The target is a polysaccharide deacetylase from Bacteroidota.

Target sequence: MLSKLFIKTPFWAKLIFNRLTWHIESDEKTLYLTFDDGPIPGVTEWVLDTLQAYDAKATFFCIGDNIEKHPEVFQRILSEGHEIGNHTQNHLNARKVSTSEYMDNFSSCEQTIEKHLPPTPVNRPKLFRPPYGRTTFKTRNRILKSGYKMIMWDVISADYMNDLSPQSCLDNILKYAGNGSIIVFHDSLKAEKNMKHALTGTLEHFTKKGFAFKSINPT

Starting binder sequence: MSKDDKRDLRQVRKNTLKVLKDFKKELKKRGELGEKEKKAMLKELKAQVKVMYKPHGNESLNYLLD

Computed backbone of the complex, before any changes:
């Protein structure tokens, strides 16, 4: 069942799909750490504590259902200065549902996010990451037309793969990540063991190399 | 298909042709690669790109998860 997984996104894919965001050019050494599938009590909170210890900021692509279940953890992501993005309400695969169902689910997630934002209005970037990295032509175009940036990645840790060791997940990042890399982790129960090792090792390694860790802000 | 969808499809097709053209040019510069290796690499890239154009919009990097 394991398909071919690109740990490092091929240059040709970035060029063909140049309306999507694969990396962020920076004049300074910068990594953009991203976390999919939260907020989850314990797991997401551990990530927040760990990021704080390194004075790092990140971007969290949240499942709407998890925001509804754990609004306090979601509020903590915001209050600690991280960025958030839409990851659909129920983590739908764009290729397994109709366009209409997908877009309704996307919209429900945005409504959930807006419901749980603090009362002071803020111009926040509209960020979306498709679950499983799956898009269709129609869903991609509709989401982009809505004013969203679709955030893909340069390097994936593969932390959700339980047949990979924690060290293998870290090695994926150390081998390929560099200035401007958007890196995918998962703050989920499934990925927790691998994610904790890979995140800690990434923060330690790239801090020693003089990198900063910033949230995604495409303006 | 909407007007915006048609425009994006045309742009994706243009980008695809440019990528294939540029990759072919880059392979010509690789003196360390034999002609058999160059043909195999170009064939593989074409095969990956072709999968993106299947009728169900297999346009993501994870199209191999099908």
């Amino acid at each position: 069942m394991l398909s071919k997984l690109f740990i490092k996104t091929p240059f040709w894919a970035k060029l063909i799909f140049n309306r999507l965001t694969w990396h962020i050019e920076s004049d300074e050494k910068t990594l953009y750490l991203t976390f999919d599938d939260g907020p989850i009590p314990g797991v997401t909170e551990w990530v927040l504590d760990t990021l704080q210890a390194y004075d790092a900021k990140a971007t969290f692509f949240c499942i709407g259902d998890n925001i509804e279940k754990h609004p306090e953890v979601f509020q903590r992501i915001l209050s600690e200065g991280h960025e958030i993005g839409n990851h659909t309400q129920n983590h739908l695969n764009a290729r397994k549902v109709s366009t209409s169902e997908y877009m309704d689910n996307f919209s429900s997630c945005e409504q959930t996010i807006e419901k749980h934002l603090p009362p002071t209005p803020v111009n926040r970037p509209k960020l979306f990451r498709p679950p499983y990295g799956r898009t269709t032509f129609k869903t991609r175009n509709r989401i982009l037309k809505s004013g969203y940036k679709m955030i893909m990645w340069d390097v994936i840790s593969a932390d959700y793969m339980n047949d990979l060791s924690p060290q293998s997940c870290l090695d994926n990042i150390l081998k390929y990540a560099g200035n401007g890399s958007i890196i995918v982790f998962h703050d989920s129960l499934k990925a927790e063991k691998n994610m904790k090792h890979a995140l800690t090792g990434t923060l330690e390694h790239f801090t020693k190399k003089g990198f900063a860790f910033k949230s995604i802000n495409p303006t | 298909m909407s007007k915006d969808d048609k425009r994006d499809l045309r742009q994706v097709r243009k980008n695809t042709l440019k990528v294939l053209k540029d990759f072919k040019k880059e392979l010509k510069k690789r003196g360390e690669l034999g002609e058999k290796e160059k043909k195999a690499m170009l064939k593989e890239l074409k095969a990956q790109v072709k999968v993106m154009y299947k009728p169900h919009g297999n346009e993501s990097l994870n199209y191999l998860l099908d």

All structures here are computer models, and every effect on binding is predicted from them rather than measured.

Is the Q48M mutant predicted to outperform its parent, the starting design, at binding? No, it underperforms. Q48, in the binder's second helix, lies against the target's W12 and hydrogen-bonds to it, while the mutant cannot be placed on the target with confidence. Methionine lacks the amide that makes this bond, which may be the trouble in this pose. The parent stays.

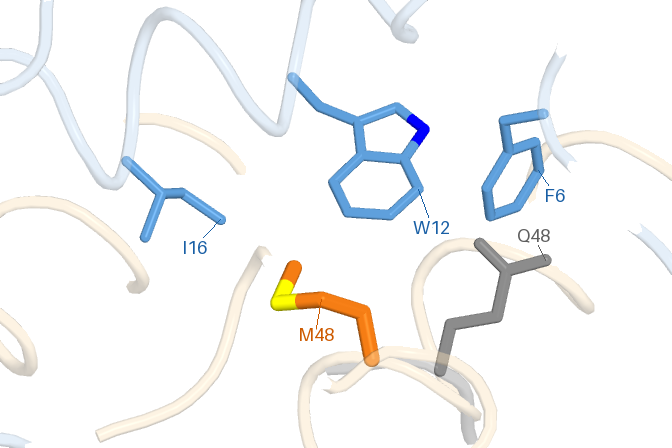
Q48M beside target F6, W12 and I16, with the old side chain in gray, the new one in orange and target residues in blue. In every panel, a dashed line is a polar contact in that particular model; the text goes by what most predictions agree on, which may be fewer bonds.

Does predicted binding go up, go down or stay flat after L9I? Up, by a wide margin. Leucine and isoleucine both rest on the target's F137 from the binder's first helix, so that contact alone does not explain the gain. The pose shifts, however. The binder's D5 gains a salt bridge to target R142, the backbone of its D4 hydrogen-bonds to target N141, and its M52 reaches target F6. In exchange, the binder loses F23's contact with target F11, Q48's hydrogen bond to target W12 and D66's salt bridge to target R134. Perhaps a side chain that branches closer to the backbone favors this new seating. L9I is carried forward as the parent.

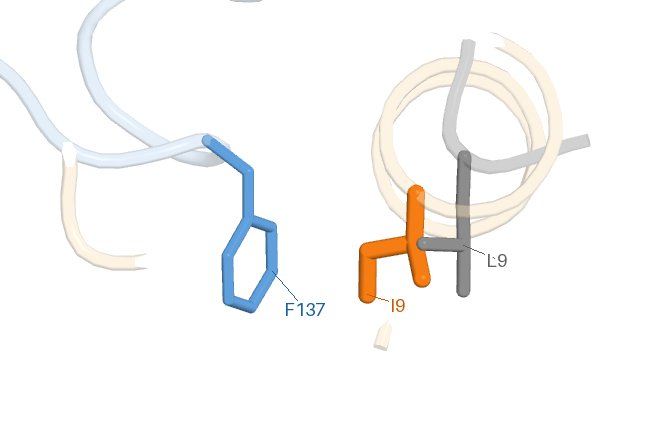
L9I beside target F137.

How would you characterize the predicted effect of D8K on binding? Strongly unfavorable. D8, in the first helix, forms salt bridges with the target's R19 and R140 and leans on its F137. With lysine there, no reliable pose emerges. The likely reason is electrostatic: a positive charge now faces the two arginines that the carboxylate used to pair with. We keep D8.

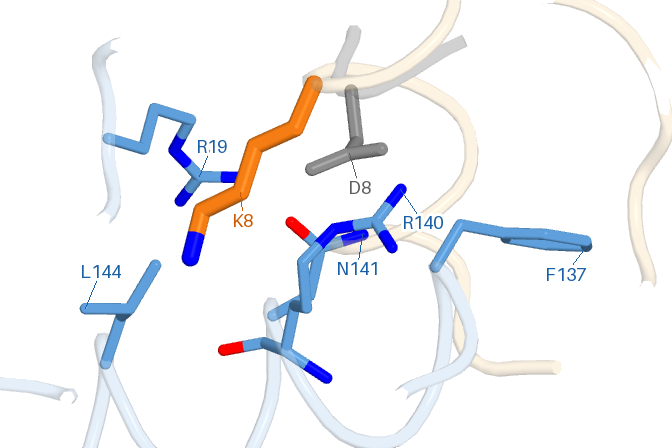
D8K, overlaid on the parent's pose, with target R19, F137, R140, N141 and L144.

Does P55E leave the binder's predicted affinity unchanged? No, it increases. P55, at the end of the second helix, touches the target's L2 and R134 and makes a backbone-to-backbone hydrogen bond with its T135. Glutamate gives up L2, keeps the other two contacts and adds a salt bridge to R134. Nearby, the binder's G57 gains its own backbone bond to T135. The charge pairing plausibly helps, and so may the release of the backbone from proline's ring. The parent now carries both L9I and P55E.

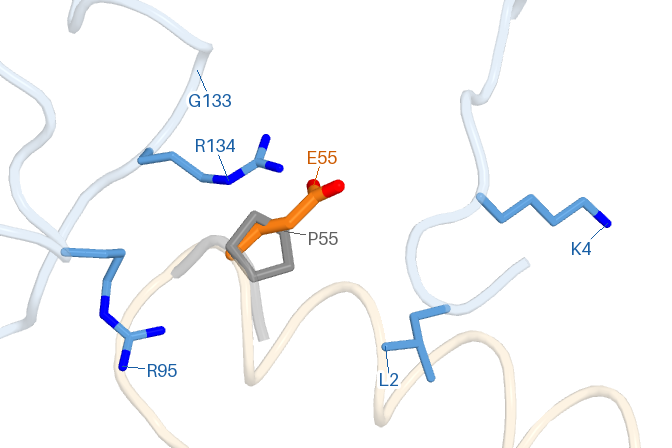
P55E with target L2, K4, R95, G133 and R134.

Is D4K expected to bind better than this parent? No, they perform alike. At the start of the first helix, D4 forms a salt bridge with the target's K145, packs against its N141 and hydrogen-bonds to N141 through the backbone. Lysine retains only the backbone bond. This salt bridge apparently adds little, perhaps because it sits at the rim, where water screens charges and a lysine can swing away. The parent is unchanged.

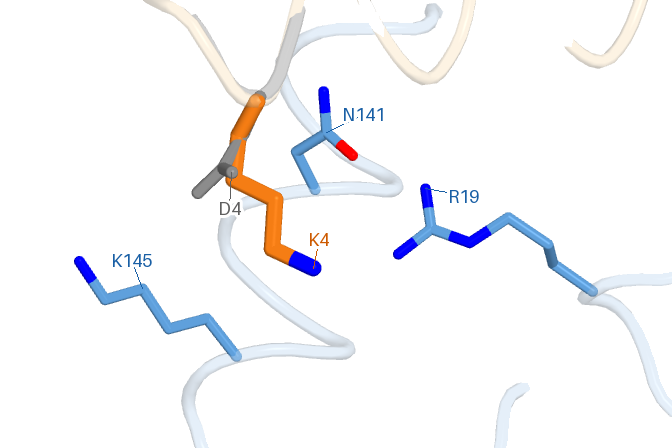
D4K with target R19, N141 and K145.

Up, down or flat: what is predicted for binding after I9V? Flat. The binder's valine sits on the target's F137 just as isoleucine does. It is one carbon smaller but branches at the same point, which fits the idea that shape near the backbone matters more here than size. I9 stays.

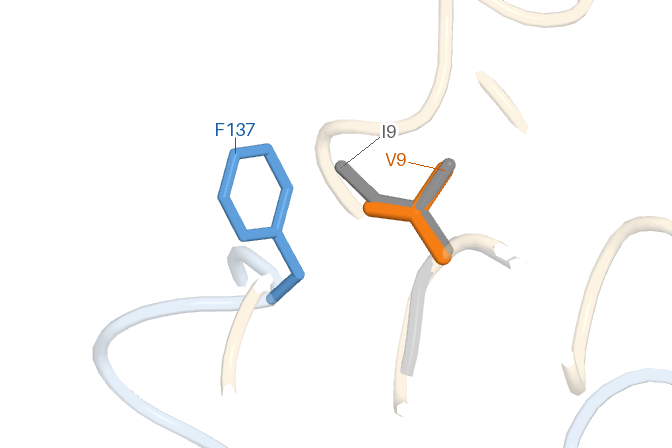
I9V beside target F137.

What is the modelled effect of V19L on binding? Unfavorable: binding suffers. From the first helix, V19 nestles against the target's W12, L15 and I16. Leucine keeps W12 and I16 but loses L15, and the binder's T16 slips off target I16. Both side chains are hydrophobic, so the problem is probably fit, with the longer leucine sitting less snugly on this patch. We keep valine.

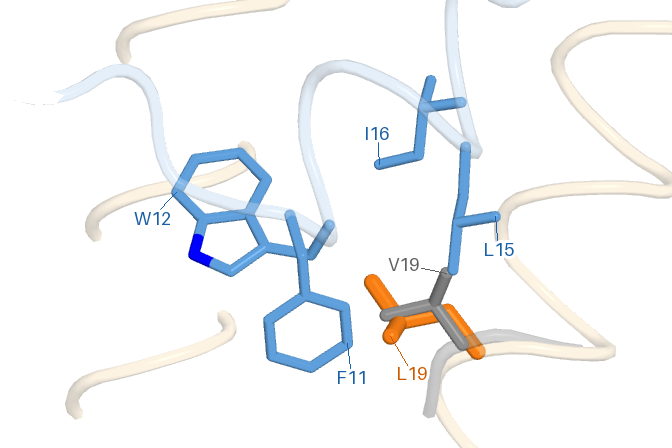
V19L with target F11, W12, L15 and I16.

Does V12G leave predicted affinity intact? No, it drops sharply. V12, also in the first helix, packs against the target's F17, whereas glycine makes no lasting contact with the target. The binder's N58 now touches F17, but that does not make up the loss. Removing the side chain probably leaves a gap beside the aromatic ring, and glycine also tends to weaken helices. The swap is set aside.

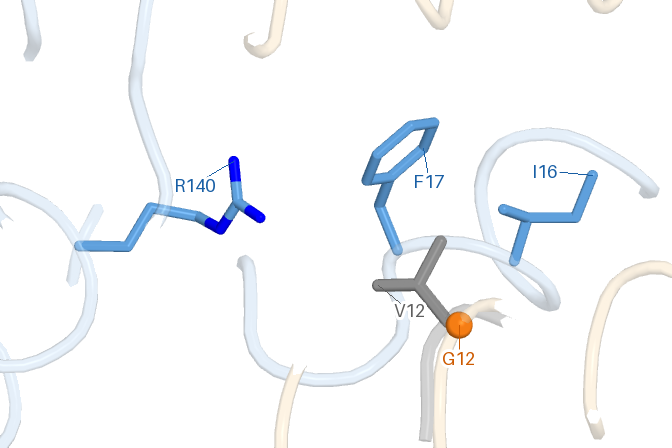
V12G with target I16, F17 and R140.

Is the N58R mutant predicted to outperform the parent? No, it underperforms. N58, at the start of the third helix, hydrogen-bonds to the target's R140. Arginine loses that bond and lies against target F137 instead. The binder's V51 picks up target F6, but its M1 leaves F137 and its G57 loses the backbone bond to target T135. A long, positive side chain seems a poor neighbor for R140 and may disturb the adjoining turn. N58 remains.

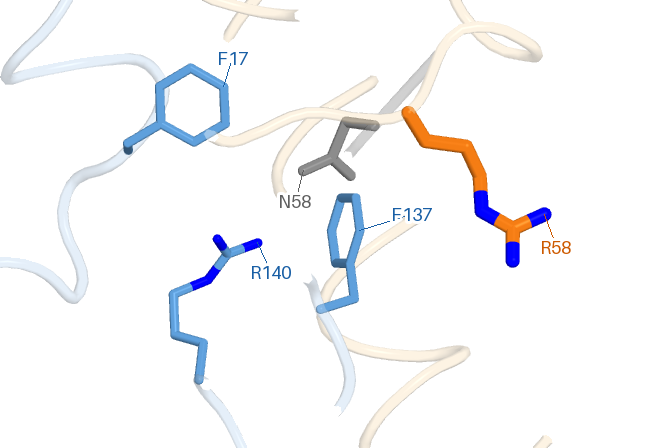
N58R with target F17, F137 and R140.

Which way does predicted binding move after H56D: up, down or neither? Far down. H56, where the second helix ends, touches the target's F17, hydrogen-bonds to its T135 and makes a backbone hydrogen bond to its R140. Aspartate keeps the first two contacts but loses the third. The binder's G57 also lets go of T135 and its D8 comes off target F137, while its V51 gains target L5. A carboxylate is presumably a poor substitute for a ring next to F17, even with an arginine close by. We keep histidine.

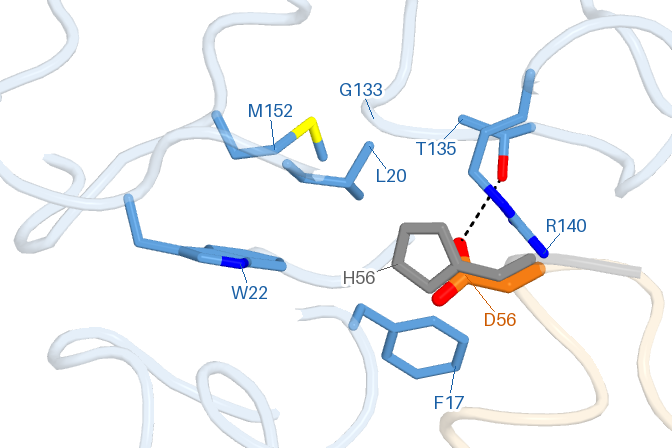
H56D with target F17, L20, W22, G133, T135, R140 and M152.

How would you describe the computed effect of M52L? Neutral: binding is essentially unaltered. M52, in the second helix, rests on the target's W12. Leucine touches W12 and also target L5 and A13, while the binder's T16 loses target I16. Either hydrophobic side chain seems to serve, and touching more residues need not mean a better design. The parent stands.

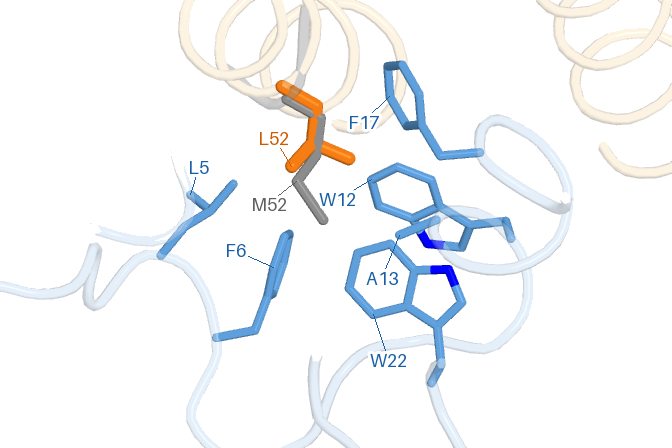
M52L with target L5, F6, W12, A13, F17 and W22.

Does the binder keep its predicted affinity after L45Q? Yes, it is intact. Leucine at this second-helix position lies against the target's W12, and so does glutamine. Its methylene groups may supply all the contact needed, leaving the amide free to face water. With nothing gained, L45 stays.

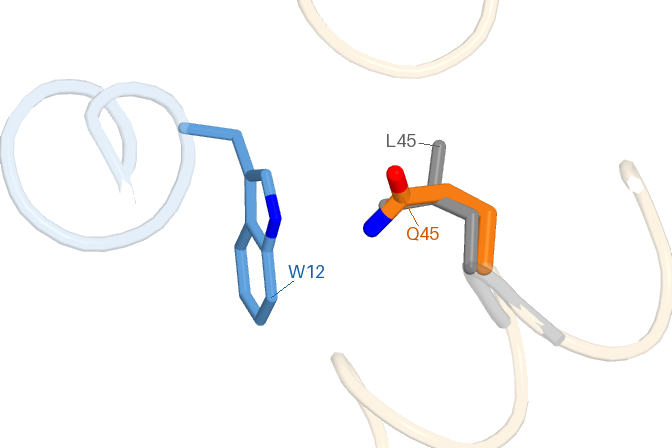
L45Q beside target W12.

Is Q48M, made now on the parent carrying L9I and P55E, predicted to outperform that parent? No, they perform alike. Glutamine and methionine both pack against the target's F6 and W12. Recall that this swap hurt the starting design, where Q48 hydrogen-bonded to W12. That bond disappeared with L9I, so methionine probably has less to take away. The effect of a swap can depend on the design it is made in. We retain Q48.

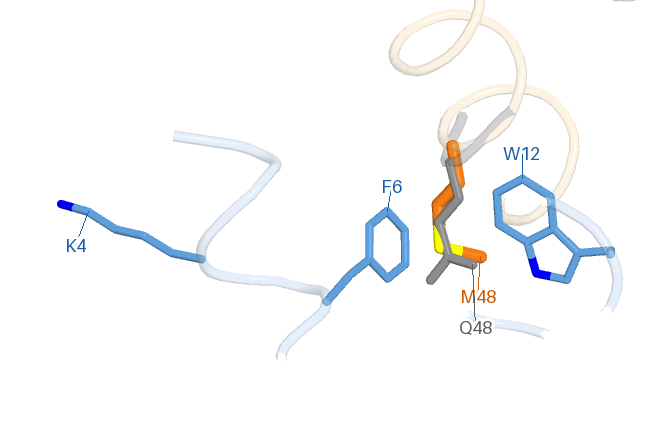
Q48M with target K4, F6 and W12.

Up, down or flat for predicted binding after Q48N? Flat. Asparagine is one methylene shorter than glutamine, yet it still reaches the target's F6 and W12. In the present pose, this binder position seems tolerant of modest changes in both length and polarity. The parent is unchanged.

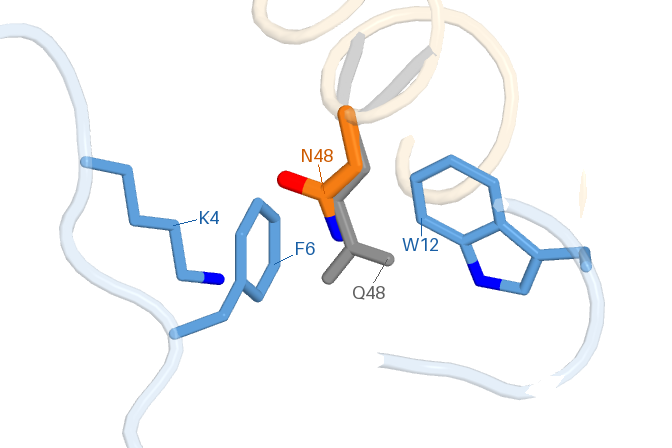
Q48N with target K4, F6 and W12.

What effect is V49E predicted to have on binding? A strongly unfavorable one. V49, in the second helix, packs against the target's W12 and I16, and the glutamate mutant has no dependable placement on the target. Pressing a carboxylate onto these nonpolar residues would strip it of water without offering a charged partner, which is the likely cost. Valine stays.

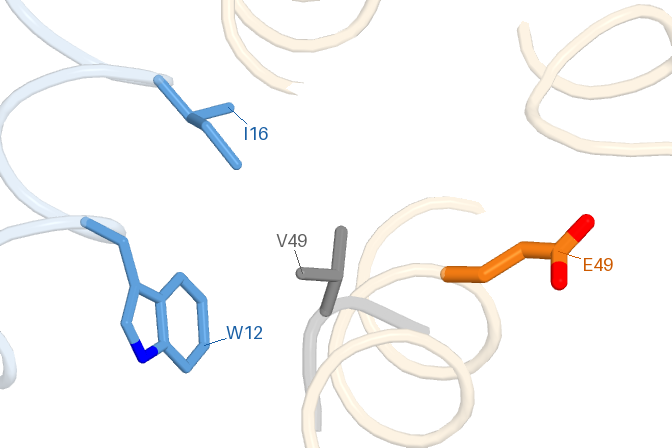
V49E, overlaid on the parent's pose, with target W12 and I16.

Does Y53H leave the expected affinity intact? Yes, it holds. Y53, late in the second helix, lies against the target's F17. The smaller histidine ring only grazes F17, and the binder's T16 loses its contact with target I16. Neither contact appears to be essential. We stay with tyrosine.

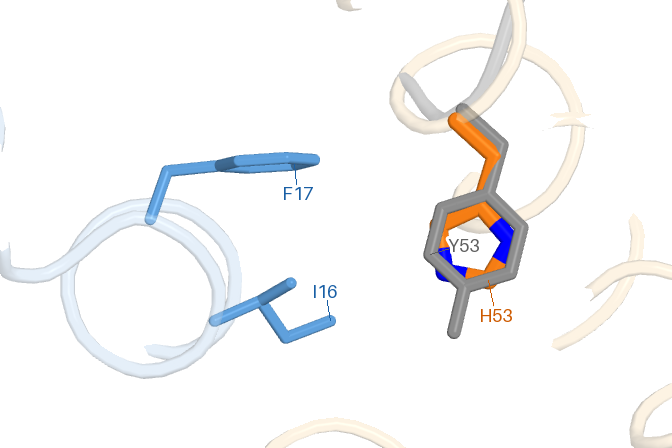
Y53H with target I16 and F17.

Is the L45K mutant predicted to bind better than the parent? No, they perform alike. The binder's lysine rests on the target's W12, as leucine and glutamine do. Presumably its carbon chain meets the ring while its charged tip stays in water. The parent is retained.

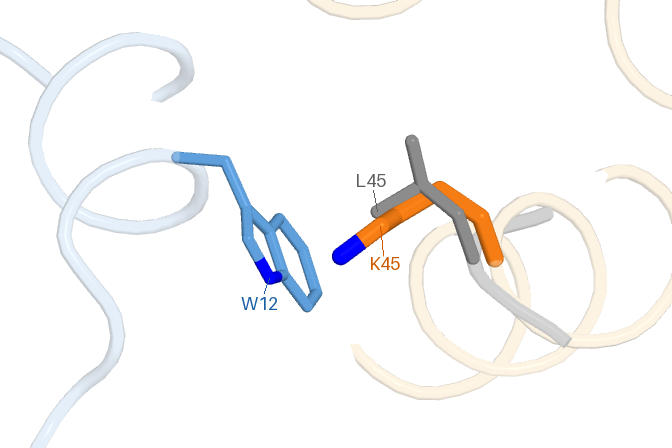
L45K beside target W12.

The best design overall therefore carries two swaps, L9I and P55E. It is predicted to bind far better than the starting design, and its interface is modelled with confidence.

Final binder sequence: MSKDDKRDIRQVRKNTLKVLKDFKKELKKRGELGEKEKKAMLKELKAQVKVMYKEHGNESLNYLLD

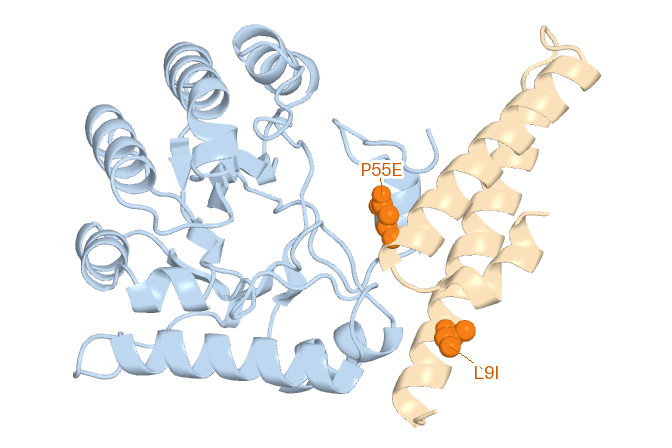
The whole final complex, with the target in pale blue, the binder in pale orange and the side chains that differ from the start as orange spheres.

So what does this target want from a binder? The predictions favor compact hydrophobic side chains on its W12, L15, I16 and F17, supplied by the binder's V12, V19 and V49. They also favor isoleucine or valine over leucine at binder position 9, against target F137. The target's arginines call for well-placed acidic or polar partners: the binder's D8 for R19 and R140, its E55 for R134 and its N58 for R140. Histidine is preferred to aspartate at binder position 56, in a turn that hydrogen-bonds to target T135.

Binder positions 4, 45, 52 and 53 tolerate the swaps tried, as does 48 in the final pose. The predictions argue against a positive charge at 8 or 58, an acid at 49 or 56, the longer leucine at 19 and the loss of the side chain at 12.